Mutating an antibody Fv against a helix-turn-helix regulator

The target is a helix-turn-helix transcriptional regulator from Enterobacterales, or possibly one domain of it. Its sequence is: MIGLRIKEERERLSLTQQGLADAIGVAKRTFIDWEKDRTSPTAVQLSALSEIGVDVLYVVTGMRSQPVVAPYESQEKKELMDAFDDMSPEQRRAILEVGKVLTQPKPSKFAS

The site spans short stretches of helix and their adjoining loops, with hydrophobic side chains lying among charged ones. The antibody Fv starts as: VH: DVQLQESGPSLVKPSQTLSLTCSVTGDIINYQLWSWIRKFPGNRLEYMGFVFPGDRAFYNPSLKSRISITRDTSKNQYYLDLNSVTTEDTATYYCANLALEYWGQGTLVTVSA VL: DIVLTQSPATLSVTPGNSVSLSCRASQSVENYLHWYQQKSHESPRLLIKYASRLESGIPSRFSGSGSGTDFTLSINSVETEDFGMYFCQQHEGLLYTFGGGTKLEIK

In silico complex, binder last:
Amino acid sequence: MIGLRIKEERERLSLTQQGLADAIGVAKRTFIDWEKDRTSPTAVQLSALSEIGVDVLYVVTGMRSQPVVAPYESQEKKELMDAFDDMSPEQRRAILEVGKVLTQPKPSKFAS
Amino acid sequence: DVQLQESGPSLVKPSQTLSLTCSVTGDIINYQLWSWIRKFPGNRLEYMGFVFPGDRAFYNPSLKSRISITRDTSKNQYYLDLNSVTTEDTATYYCANLALEYWGQGTLVTVSA
Amino acid sequence: DIVLTQSPATLSVTPGNSVSLSCRASQSVENYLHWYQQKSHESPRLLIKYASRLESGIPSRFSGSGSGTDFTLSINSVETEDFGMYFCQQHEGLLYTFGGGTKLEIK
Repeated sequence: MIGLRIKEERERLSLTQQGLADAIGVAKRTFIDWEKDRTSPTAVQLSALSEIGVDVLYVVTGMRSQPVVAPYESQEKKELMDAFDDMSPEQRRAILEVGKVLTQPKPSKFAS
Repeated sequence: DVQLQESGPSLVKPSQTLSLTCSVTGDIINYQLWSWIRKFPGNRLEYMGFVFPGDRAFYNPSLKSRISITRDTSKNQYYLDLNSVTTEDTATYYCANLALEYWGQGTLVTVSA
Repeated sequence: DIVLTQSPATLSVTPGNSVSLSCRASQSVENYLHWYQQKSHESPRLLIKYASRLESGIPSRFSGSGSGTDFTLSINSVETEDFGMYFCQQHEGLLYTFGGGTKLEIK
């Protein structure tokens, strides 16, 4: 359960049991015992695992953390933001009015 | 697909800092870790190190006082700084993922006066 | 440091013959030993992972065996595109190390 998810995360990071144990300062045997569910990491040890890239929410709960990398910042959004930053105040306002019209639940005409 | 490209100067003078950039493109790869490797004349390969997501790095002990590996995740770029270079640092420098499955093309850096 | 010693340093072979390349580790690396091919002016190419697991896209004439400290890369019926350098690499801990390589050349 928890041990299997620790193993999955270690393998995702391409680390060996020895390598990960060394990275967080525990004995290899201690780490092996975690993967076999004989023991579990303490909160401090989970914090150390998180610092090297282990998804500790996933390890503990089975639910993946929401990515910090902005997967919701699409290329389209970035292009729009860059264009917006280059606009005059009047152009920015016009674009915002278009956005209101396109996202309203009922029809309205463009207004400036 | 993942693509890696090393960039930086091809000639560095002794005692200066060698600075290289690895640019990573392709699918979302923010969970992979990236490392630097160099190949000396005579075909000897040396693993240099990598950086963890929390900005802690692992360095080959032979380089520890001279090496810095950093990253900018917003640009998908990884950086190598090697201080106080000598002619013995002349090598082809590669970036690669930690599993060493994806390699850049390599960039030859010559250290000479 | 875990030292990987490759032998022979150079291996001359006529195409069609089979060869074996040796890699010995100074201490056990379990199965965390990998094999790479590097041709002139190219980046290293992963052939074998974890001593014996053939990488996708690599011809089946390549195979790997061994565990612990003694490892072998075998090439059955060498083809002309197989000539080049071969390296073993280990990652049992955080410090990765490479063997000195075996040059495979036409006899």

Numbering runs sequentially along each chain, without an antibody scheme. The heavy chain meets target Arg12, Leu15, Ala23, Ile52 and Gly53, while the light chain covers the stretch from target Thr16 to Lys28. All structures and binding effects here are computed, and none is measured. Each trial mutates the template, meaning the best design so far.

Trial 1 puts arginine in place of heavy-chain Asn30, lysine in place of heavy-chain Arg56 and asparagine in place of heavy-chain Ala99. Asn30 has no lasting contact, Arg56 hydrogen-bonds to the backbone of target Ala23, and Ala99 grazes target Ser14. The mutations make predicted binding essentially no different. Lysine keeps the hydrogen bond, the other two positions gain nothing, and a shifted pose brings heavy-chain Phe52 against target Leu15.

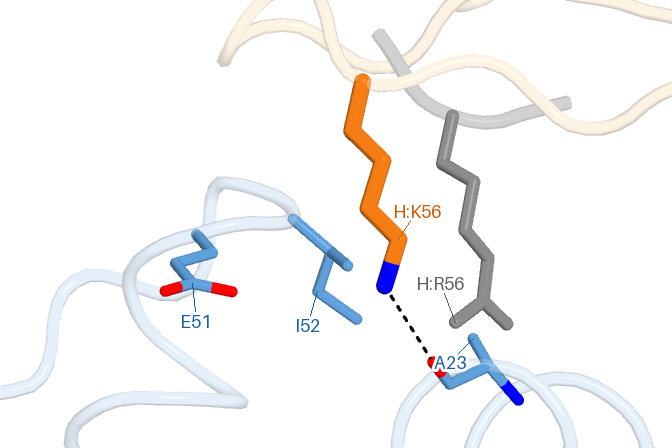
Lysine in place of heavy-chain Arg56 near target Ala23, Glu51 and Ile52, with the old side chain gray, the new one orange and target residues blue. Dashes in these pictures mark polar contacts in a single prediction; the description keeps to bonds found in a majority of the models.

Trial 2 isolates asparagine in place of heavy-chain Ala99, the CDR-H3 residue grazing target Ser14. Following this mutation, the Fv is expected to bind about as tightly as the template. Asparagine hydrogen-bonds to Ser14, but that may only repay the cost of displacing water.

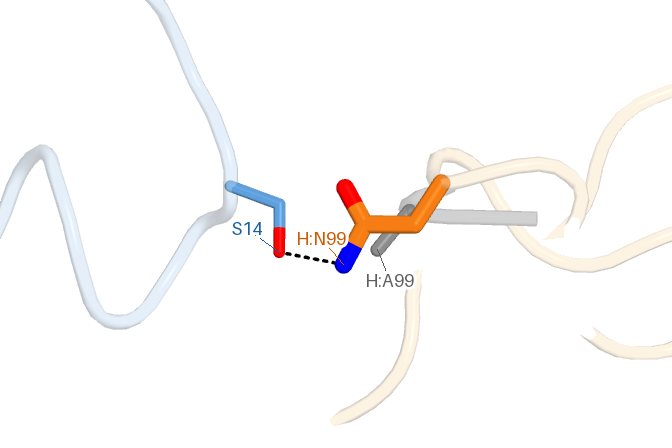
Asparagine in place of heavy-chain Ala99, beside target Ser14.

Trial 3 puts proline in place of both heavy-chain Phe52 and light-chain Glu30, and arginine in place of light-chain Tyr32. Phe52 rests on target Ala23 and Ile52, Glu30 forms a salt bridge with target Lys28, and Tyr32 lies against target Thr16. After these mutations, predicted affinity is far lower, and no reliable pose emerges. Losing an aromatic contact and a charge pair while constraining two loops could explain it.

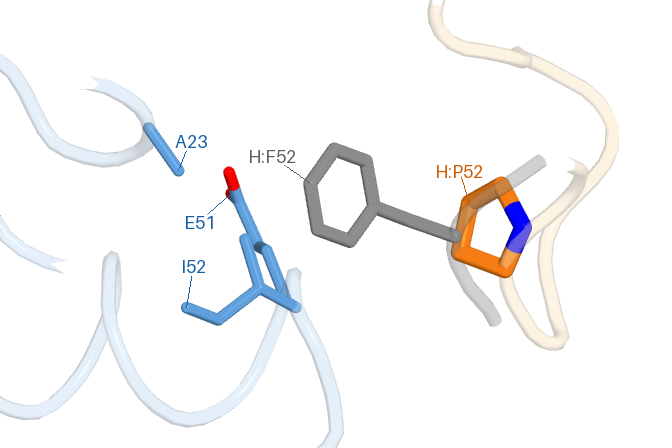
Proline in place of heavy-chain Phe52, overlaid on the template's pose near target Ala23, Glu51 and Ile52.

Trial 4 gives the heavy chain threonine in place of Asn30, phenylalanine in place of Gly54 and lysine in place of Arg56. Asn30 has no steady partner, Gly54 skims target Glu51, and Arg56 bonds to the target's Ala23 backbone. The set leaves modelled binding about the same. Phenylalanine leans on Glu51, and lysine keeps the bond while reaching target Ile52, so added contact need not bring a gain.

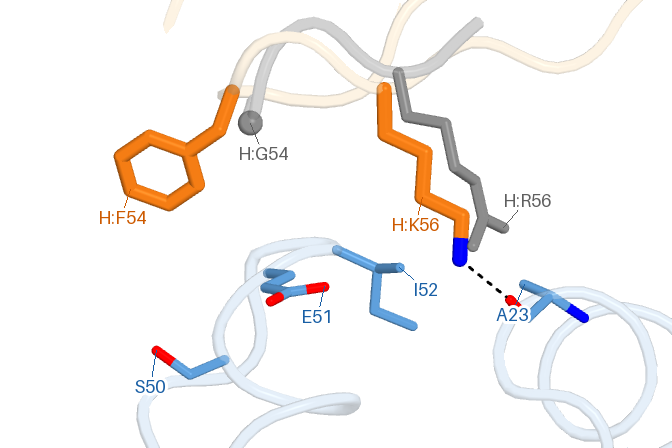
Lysine and phenylalanine in place of heavy-chain Arg56 and Gly54, near target Ala23, Glu51 and Ile52.

Trial 5 puts arginine in place of heavy-chain Asn30, histidine in place of light-chain Tyr32 and asparagine in place of light-chain His91. Asn30 is unengaged, while both light-chain residues press on target Thr16. Following these mutations, the Fv is predicted to bind far more tightly, and it becomes the template. Arg30 reaches target Ala70, His32 stays on Thr16, and Asn91 only brushes it. Smaller side chains may ease crowding around Thr16. Arg30 brought no evident gain in trial 1, but its company differed there, so the credit cannot be divided.

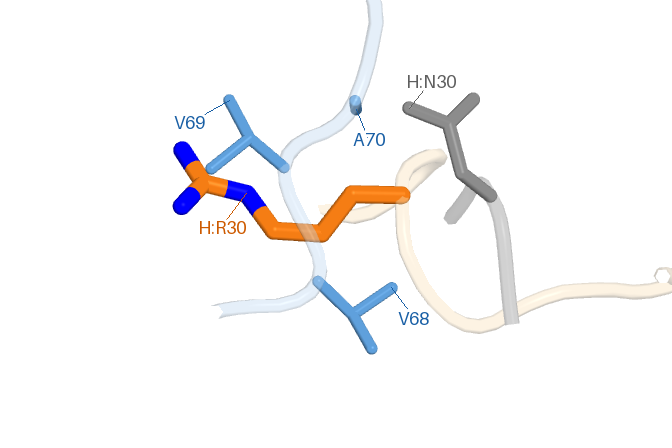
Arginine in place of heavy-chain Asn30, near target Val68, Val69 and Ala70.

Trial 6 tries methionine in place of heavy-chain Phe52, the CDR-H2 residue on target Ala23 and Ile52. After this mutation, computed affinity is higher, and the variant becomes the template. Methionine keeps only Ile52, and the Fv resettles. In the heavy chain, the Tyr31 backbone now hydrogen-bonds to target Arg12, Leu33 meets target Leu15, and Arg56 trades its Ala23 bond for a salt bridge with target Glu51. Light-chain Glu92 slips off target Gln18. The flexible side chain probably permits a better overall seating.

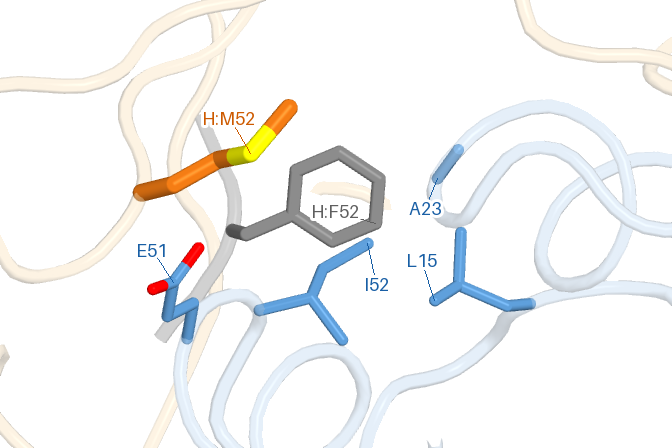
Methionine in place of heavy-chain Phe52, near target Leu15, Ala23 and Ile52.

Trial 7 gives the heavy chain phenylalanine back in place of Met52, threonine in place of Gly54 and phenylalanine in place of Leu98. Met52 touches target Ile52, Gly54 now has no stable contact, and Leu98 covers target Ser14 and Leu15. Together they make predicted binding stronger, and all three enter the template. Thr54 lies against target Glu51 and hydrogen-bonds to its backbone, while both phenylalanines keep their predecessors' partners. As the pose adjusts, heavy-chain Pro53 moves from target Ile52 to Leu13, and heavy-chain Arg56 leaves Glu51 for the Ala23 backbone and Ile52. The new bond and a broader ring over Leu15 may both help, though neither is tested alone.

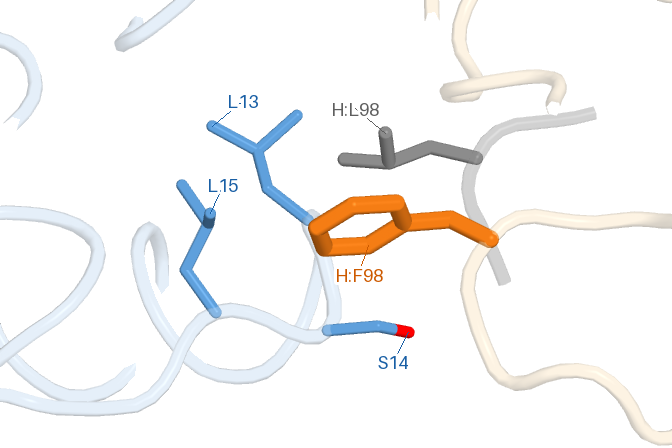
Phenylalanine in place of heavy-chain Leu98, beside target Leu13, Ser14 and Leu15.

Trial 8 puts isoleucine in place of heavy-chain Pro53, which sits on target Leu13. Following this mutation, the Fv is expected to bind far less tightly. Isoleucine touches target Leu13 and Gly53, but the pose moves: heavy-chain Tyr31 loses its bond to target Arg12, and heavy-chain Leu33 leaves target Leu13 and Leu15. In this template, proline's rigidity may help position those neighbours.

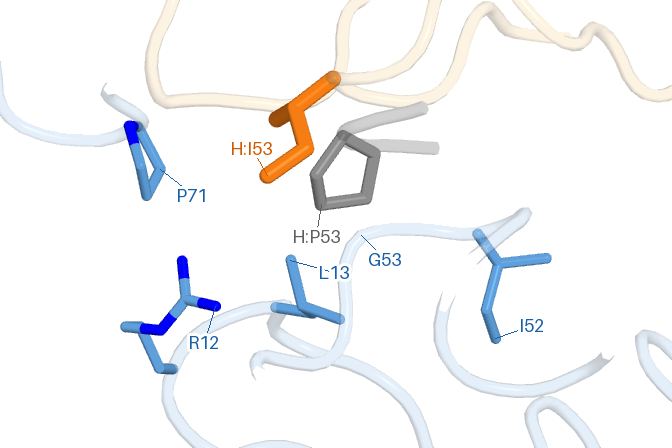
Isoleucine in place of heavy-chain Pro53, near target Arg12, Leu13 and Gly53.

Trial 9 combines isoleucine in place of heavy-chain Pro53 with glutamine in place of heavy-chain Leu33 and alanine in place of light-chain Gly93. Pro53 touches target Leu13, Leu33 touches Leu13 and Leu15, and Gly93 skims target Thr16, Gln18, Gly19 and Asp22. After these mutations, predicted affinity is about the same, and the template stays. Ile53 sits as in trial 8, and Gln33 bonds to the Leu13 backbone. The shifted pose loses the Arg12 bond and moves heavy-chain Arg56 to target Glu51. New backbone hydrogen bonds from light-chain Glu92 and Leu94 to target Gly19 and Asp22, respectively, may offset the isoleucine's cost.

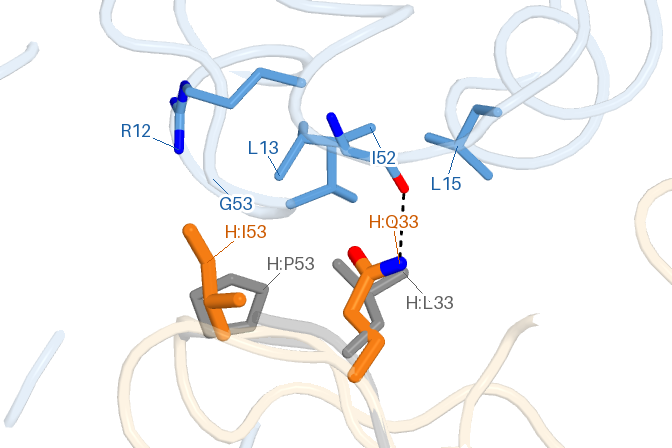
Isoleucine and glutamine in place of heavy-chain Pro53 and Leu33, near target Leu13, Leu15 and Gly53.

Trial 10 isolates glutamine in place of heavy-chain Leu33, the CDR-H1 residue against target Leu13 and Leu15. This makes modelled binding weaker. Glutamine touches Leu13 and bonds to its backbone, but the Leu15 contact goes, as does heavy-chain Tyr31's bond to target Arg12. On its own, an amide seems a poor exchange for a hydrophobic side chain beside these leucines.

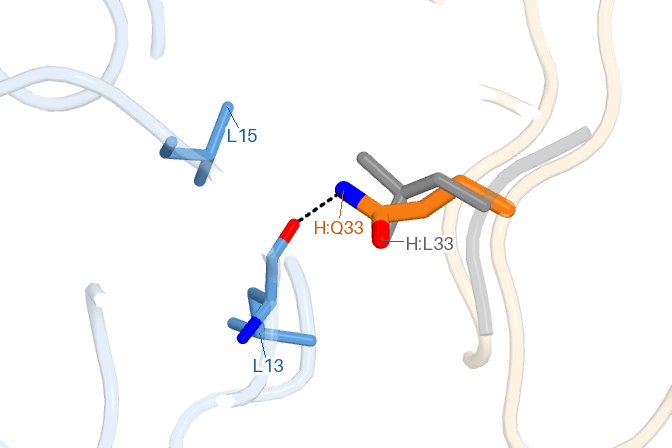
Glutamine in place of heavy-chain Leu33, beside target Leu13 and Leu15.

Trial 11 tests lysine alone in place of heavy-chain Arg56, which bonds to the target's Ala23 backbone and lies on its Ile52. Following this mutation, the Fv is predicted to bind about as tightly as the template. Lysine only brushes these residues and target Glu51, suggesting that arginine's particular contacts contribute little.

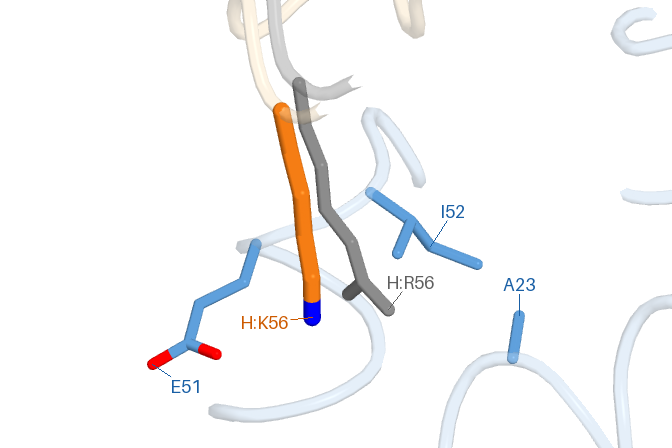
Lysine in place of heavy-chain Arg56, near target Ala23, Glu51 and Ile52.

Trial 12 puts phenylalanine in place of heavy-chain Leu33, glutamate in place of heavy-chain Thr54 and aspartate in place of light-chain Leu94. On the target, Leu33 meets Leu13 and Leu15, Thr54 holds Glu51, and Leu94 covers Gly19, Asp22 and Ala23. After these mutations, computed affinity is far lower, with no dependable pose. Repulsion between the new carboxylates and target Glu51 and Asp22 is a plausible cause.

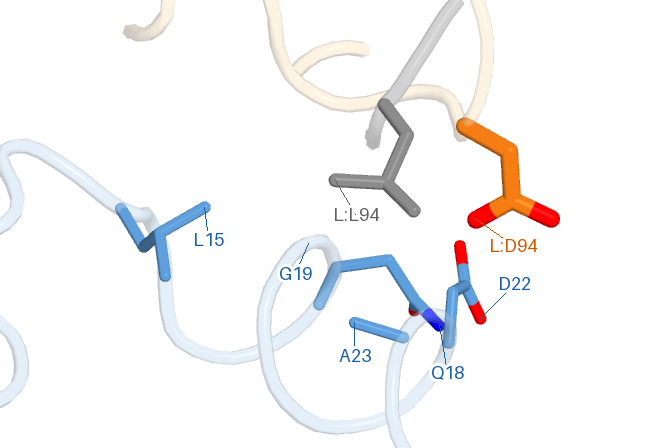
Aspartate in place of light-chain Leu94, overlaid on the template's pose near target Gly19, Asp22 and Ala23.

Trial 13 isolates alanine in place of light-chain Gly93, where CDR-L3 skims target Thr16, Gln18, Gly19 and Asp22. The added methyl makes predicted binding weaker. Alanine leaves Thr16, and the Fv shifts, gaining the light-chain backbone bonds and Glu51 salt bridge of trial 9. Heavy-chain Tyr31 loses its bond to target Arg12, and heavy-chain Leu33 loses target Leu15, perhaps outweighing those gains. Each mutation of trial 9 is thus unfavorable alone, and the contacts do not fully explain why the combination is tolerated.

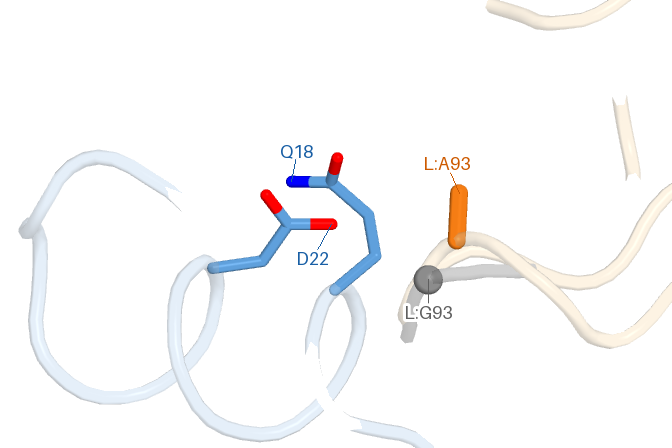
Alanine in place of light-chain Gly93 near target Gln18 and Asp22, with the template overlaid on the new pose.

Trial 14 puts tryptophan in place of heavy-chain Tyr31, glutamine in place of light-chain Glu92 and phenylalanine in place of light-chain Leu94. Tyr31 and Glu92 bond through their backbones to target Arg12 and Thr16, respectively. Glu92 also touches target Gln18 and pairs with Lys28, while Leu94 covers target Gly19, Asp22 and Ala23. Following these mutations, the Fv is expected to bind far less tightly, and it cannot be placed with confidence. Added bulk, the lost charge or both may be responsible.

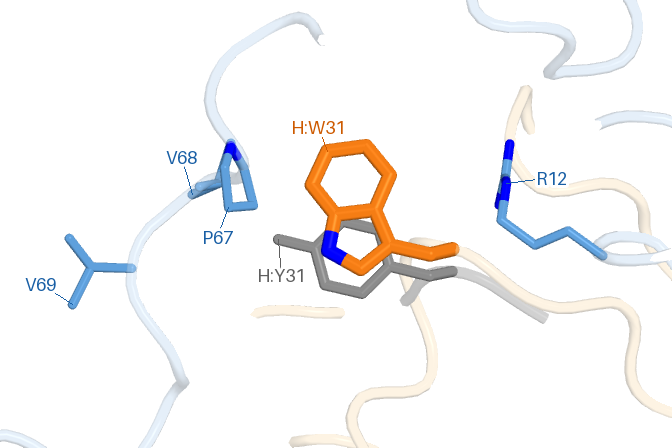
Tryptophan in place of heavy-chain Tyr31, near target Arg12, Pro67, Val68 and Val69.

Trial 15 puts arginine in place of heavy-chain Phe52, alanine in place of light-chain Gly93 and threonine in place of light-chain Leu94. Phe52 rests on target Ile52, and the other two face the target helix around Gly19 and Asp22. After these mutations, predicted affinity is far lower, and the pose is uncertain. Two hydrophobic contacts become charged or polar, probably compounding the alanine's cost.

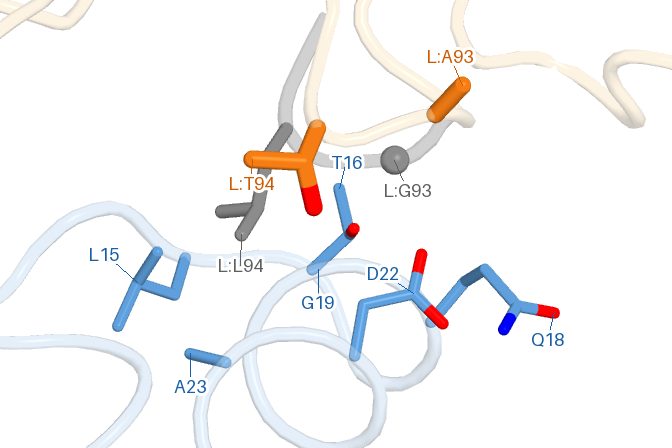
Threonine and alanine in place of light-chain Leu94 and Gly93, overlaid on the template's pose near target Gly19, Asp22 and Ala23.

Trial 16 puts tryptophan in place of heavy-chain Arg56, asparagine in place of heavy-chain Ala99 and leucine in place of light-chain Asn91. Arg56 engages target Ala23 and Ile52, while the others graze target Ser14 and Thr16, respectively. The set makes modelled binding far weaker, leaving no trustworthy pose. Asn99 was harmless earlier, so suspicion falls on the bulky tryptophan or the nonpolar leucine.

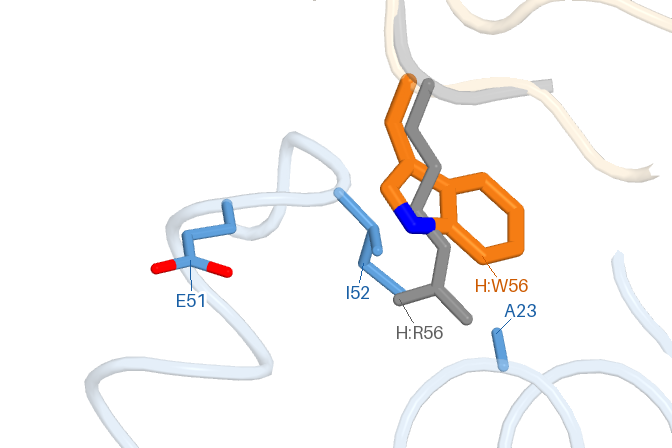
Tryptophan in place of heavy-chain Arg56, near target Ala23, Glu51 and Ile52.

Trial 17 puts threonine in place of heavy-chain Ile28, phenylalanine in place of light-chain Leu94 and leucine in place of light-chain Tyr96. Ile28 has no regular partner, Leu94 covers target Gly19, Asp22 and Ala23, and Tyr96 grazes target Ser14. Following these mutations, the Fv is predicted to bind far less tightly. Phe94 exchanges Asp22 for target Leu15, neither Thr28 nor Leu96 holds the target, and heavy-chain Arg56 swings to target Glu51. The larger ring may force the shifted pose, though losing Tyr96 could also unsettle CDR-L3.

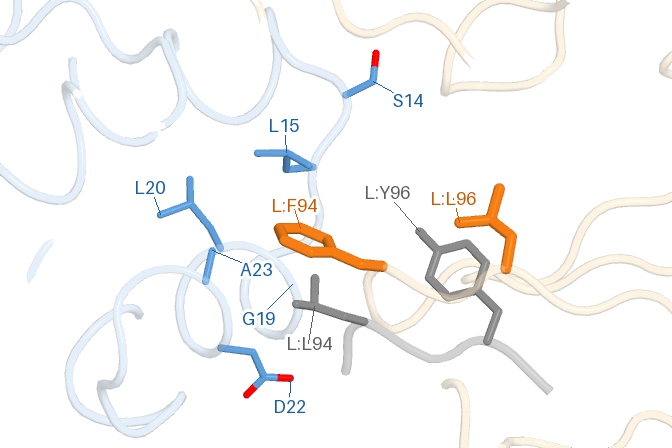
Phenylalanine and leucine in place of light-chain Leu94 and Tyr96, near target Ser14, Leu15, Gly19 and Ala23.

Trial 18 tries aspartate in place of light-chain Glu30, the CDR-L1 partner of target Lys28. After this mutation, computed affinity is about the same, and the template stays. The salt bridge survives, suggesting that either length of acid will serve.

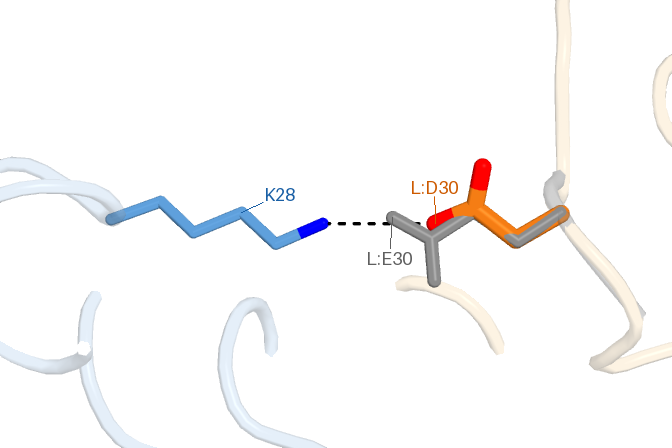
Aspartate in place of light-chain Glu30, beside target Lys28.

The best design is therefore that of trial 7, with a confidently modelled interface and far stronger predicted binding than the start. It carries heavy-chain Arg30, Thr54 and Phe98 with light-chain His32 and Asn91: VH: DVQLQESGPSLVKPSQTLSLTCSVTGDIIRYQLWSWIRKFPGNRLEYMGFVFPTDRAFYNPSLKSRISITRDTSKNQYYLDLNSVTTEDTATYYCANFALEYWGQGTLVTVSA VL: DIVLTQSPATLSVTPGNSVSLSCRASQSVENHLHWYQQKSHESPRLLIKYASRLESGIPSRFSGSGSGTDFTLSINSVETEDFGMYFCQQNEGLLYTFGGGTKLEIK

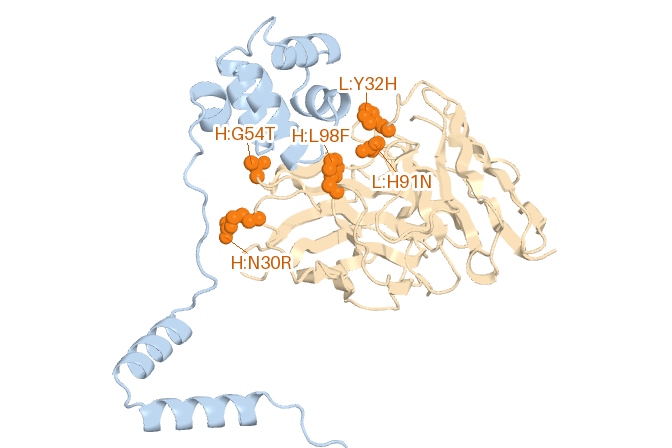
The whole final complex, with the target pale blue, the Fv pale orange and side chains that differ from the start as orange spheres.

The predictions favor a heavy chain that covers target Leu13, Leu15 and Ile52 with hydrophobic side chains: Leu33, Pro53, Phe98, and phenylalanine or methionine at 52. Around them, the Tyr31 backbone bonds to target Arg12, Thr54 bonds to the target's Glu51 backbone, and position 56 accepts arginine or lysine. On the light chain, they favor acids at 30 and 92 facing target Lys28, the compact His32 and Asn91 near target Thr16, and Gly93 and Leu94 against the helix from target Gly19 to Ala23.

They disfavor replacing heavy-chain Leu33 or Pro53, or light-chain Gly93, singly with the residues tried. Every variant that replaces light-chain Leu94 also fares far worse, as do those with proline or arginine at heavy-chain 52 or new acids beside target Asp22 and Glu51, although these warnings come from combined mutations. An extra contact is worth judging by what happens to the rest of the interface, because on its own it often brings no predicted gain.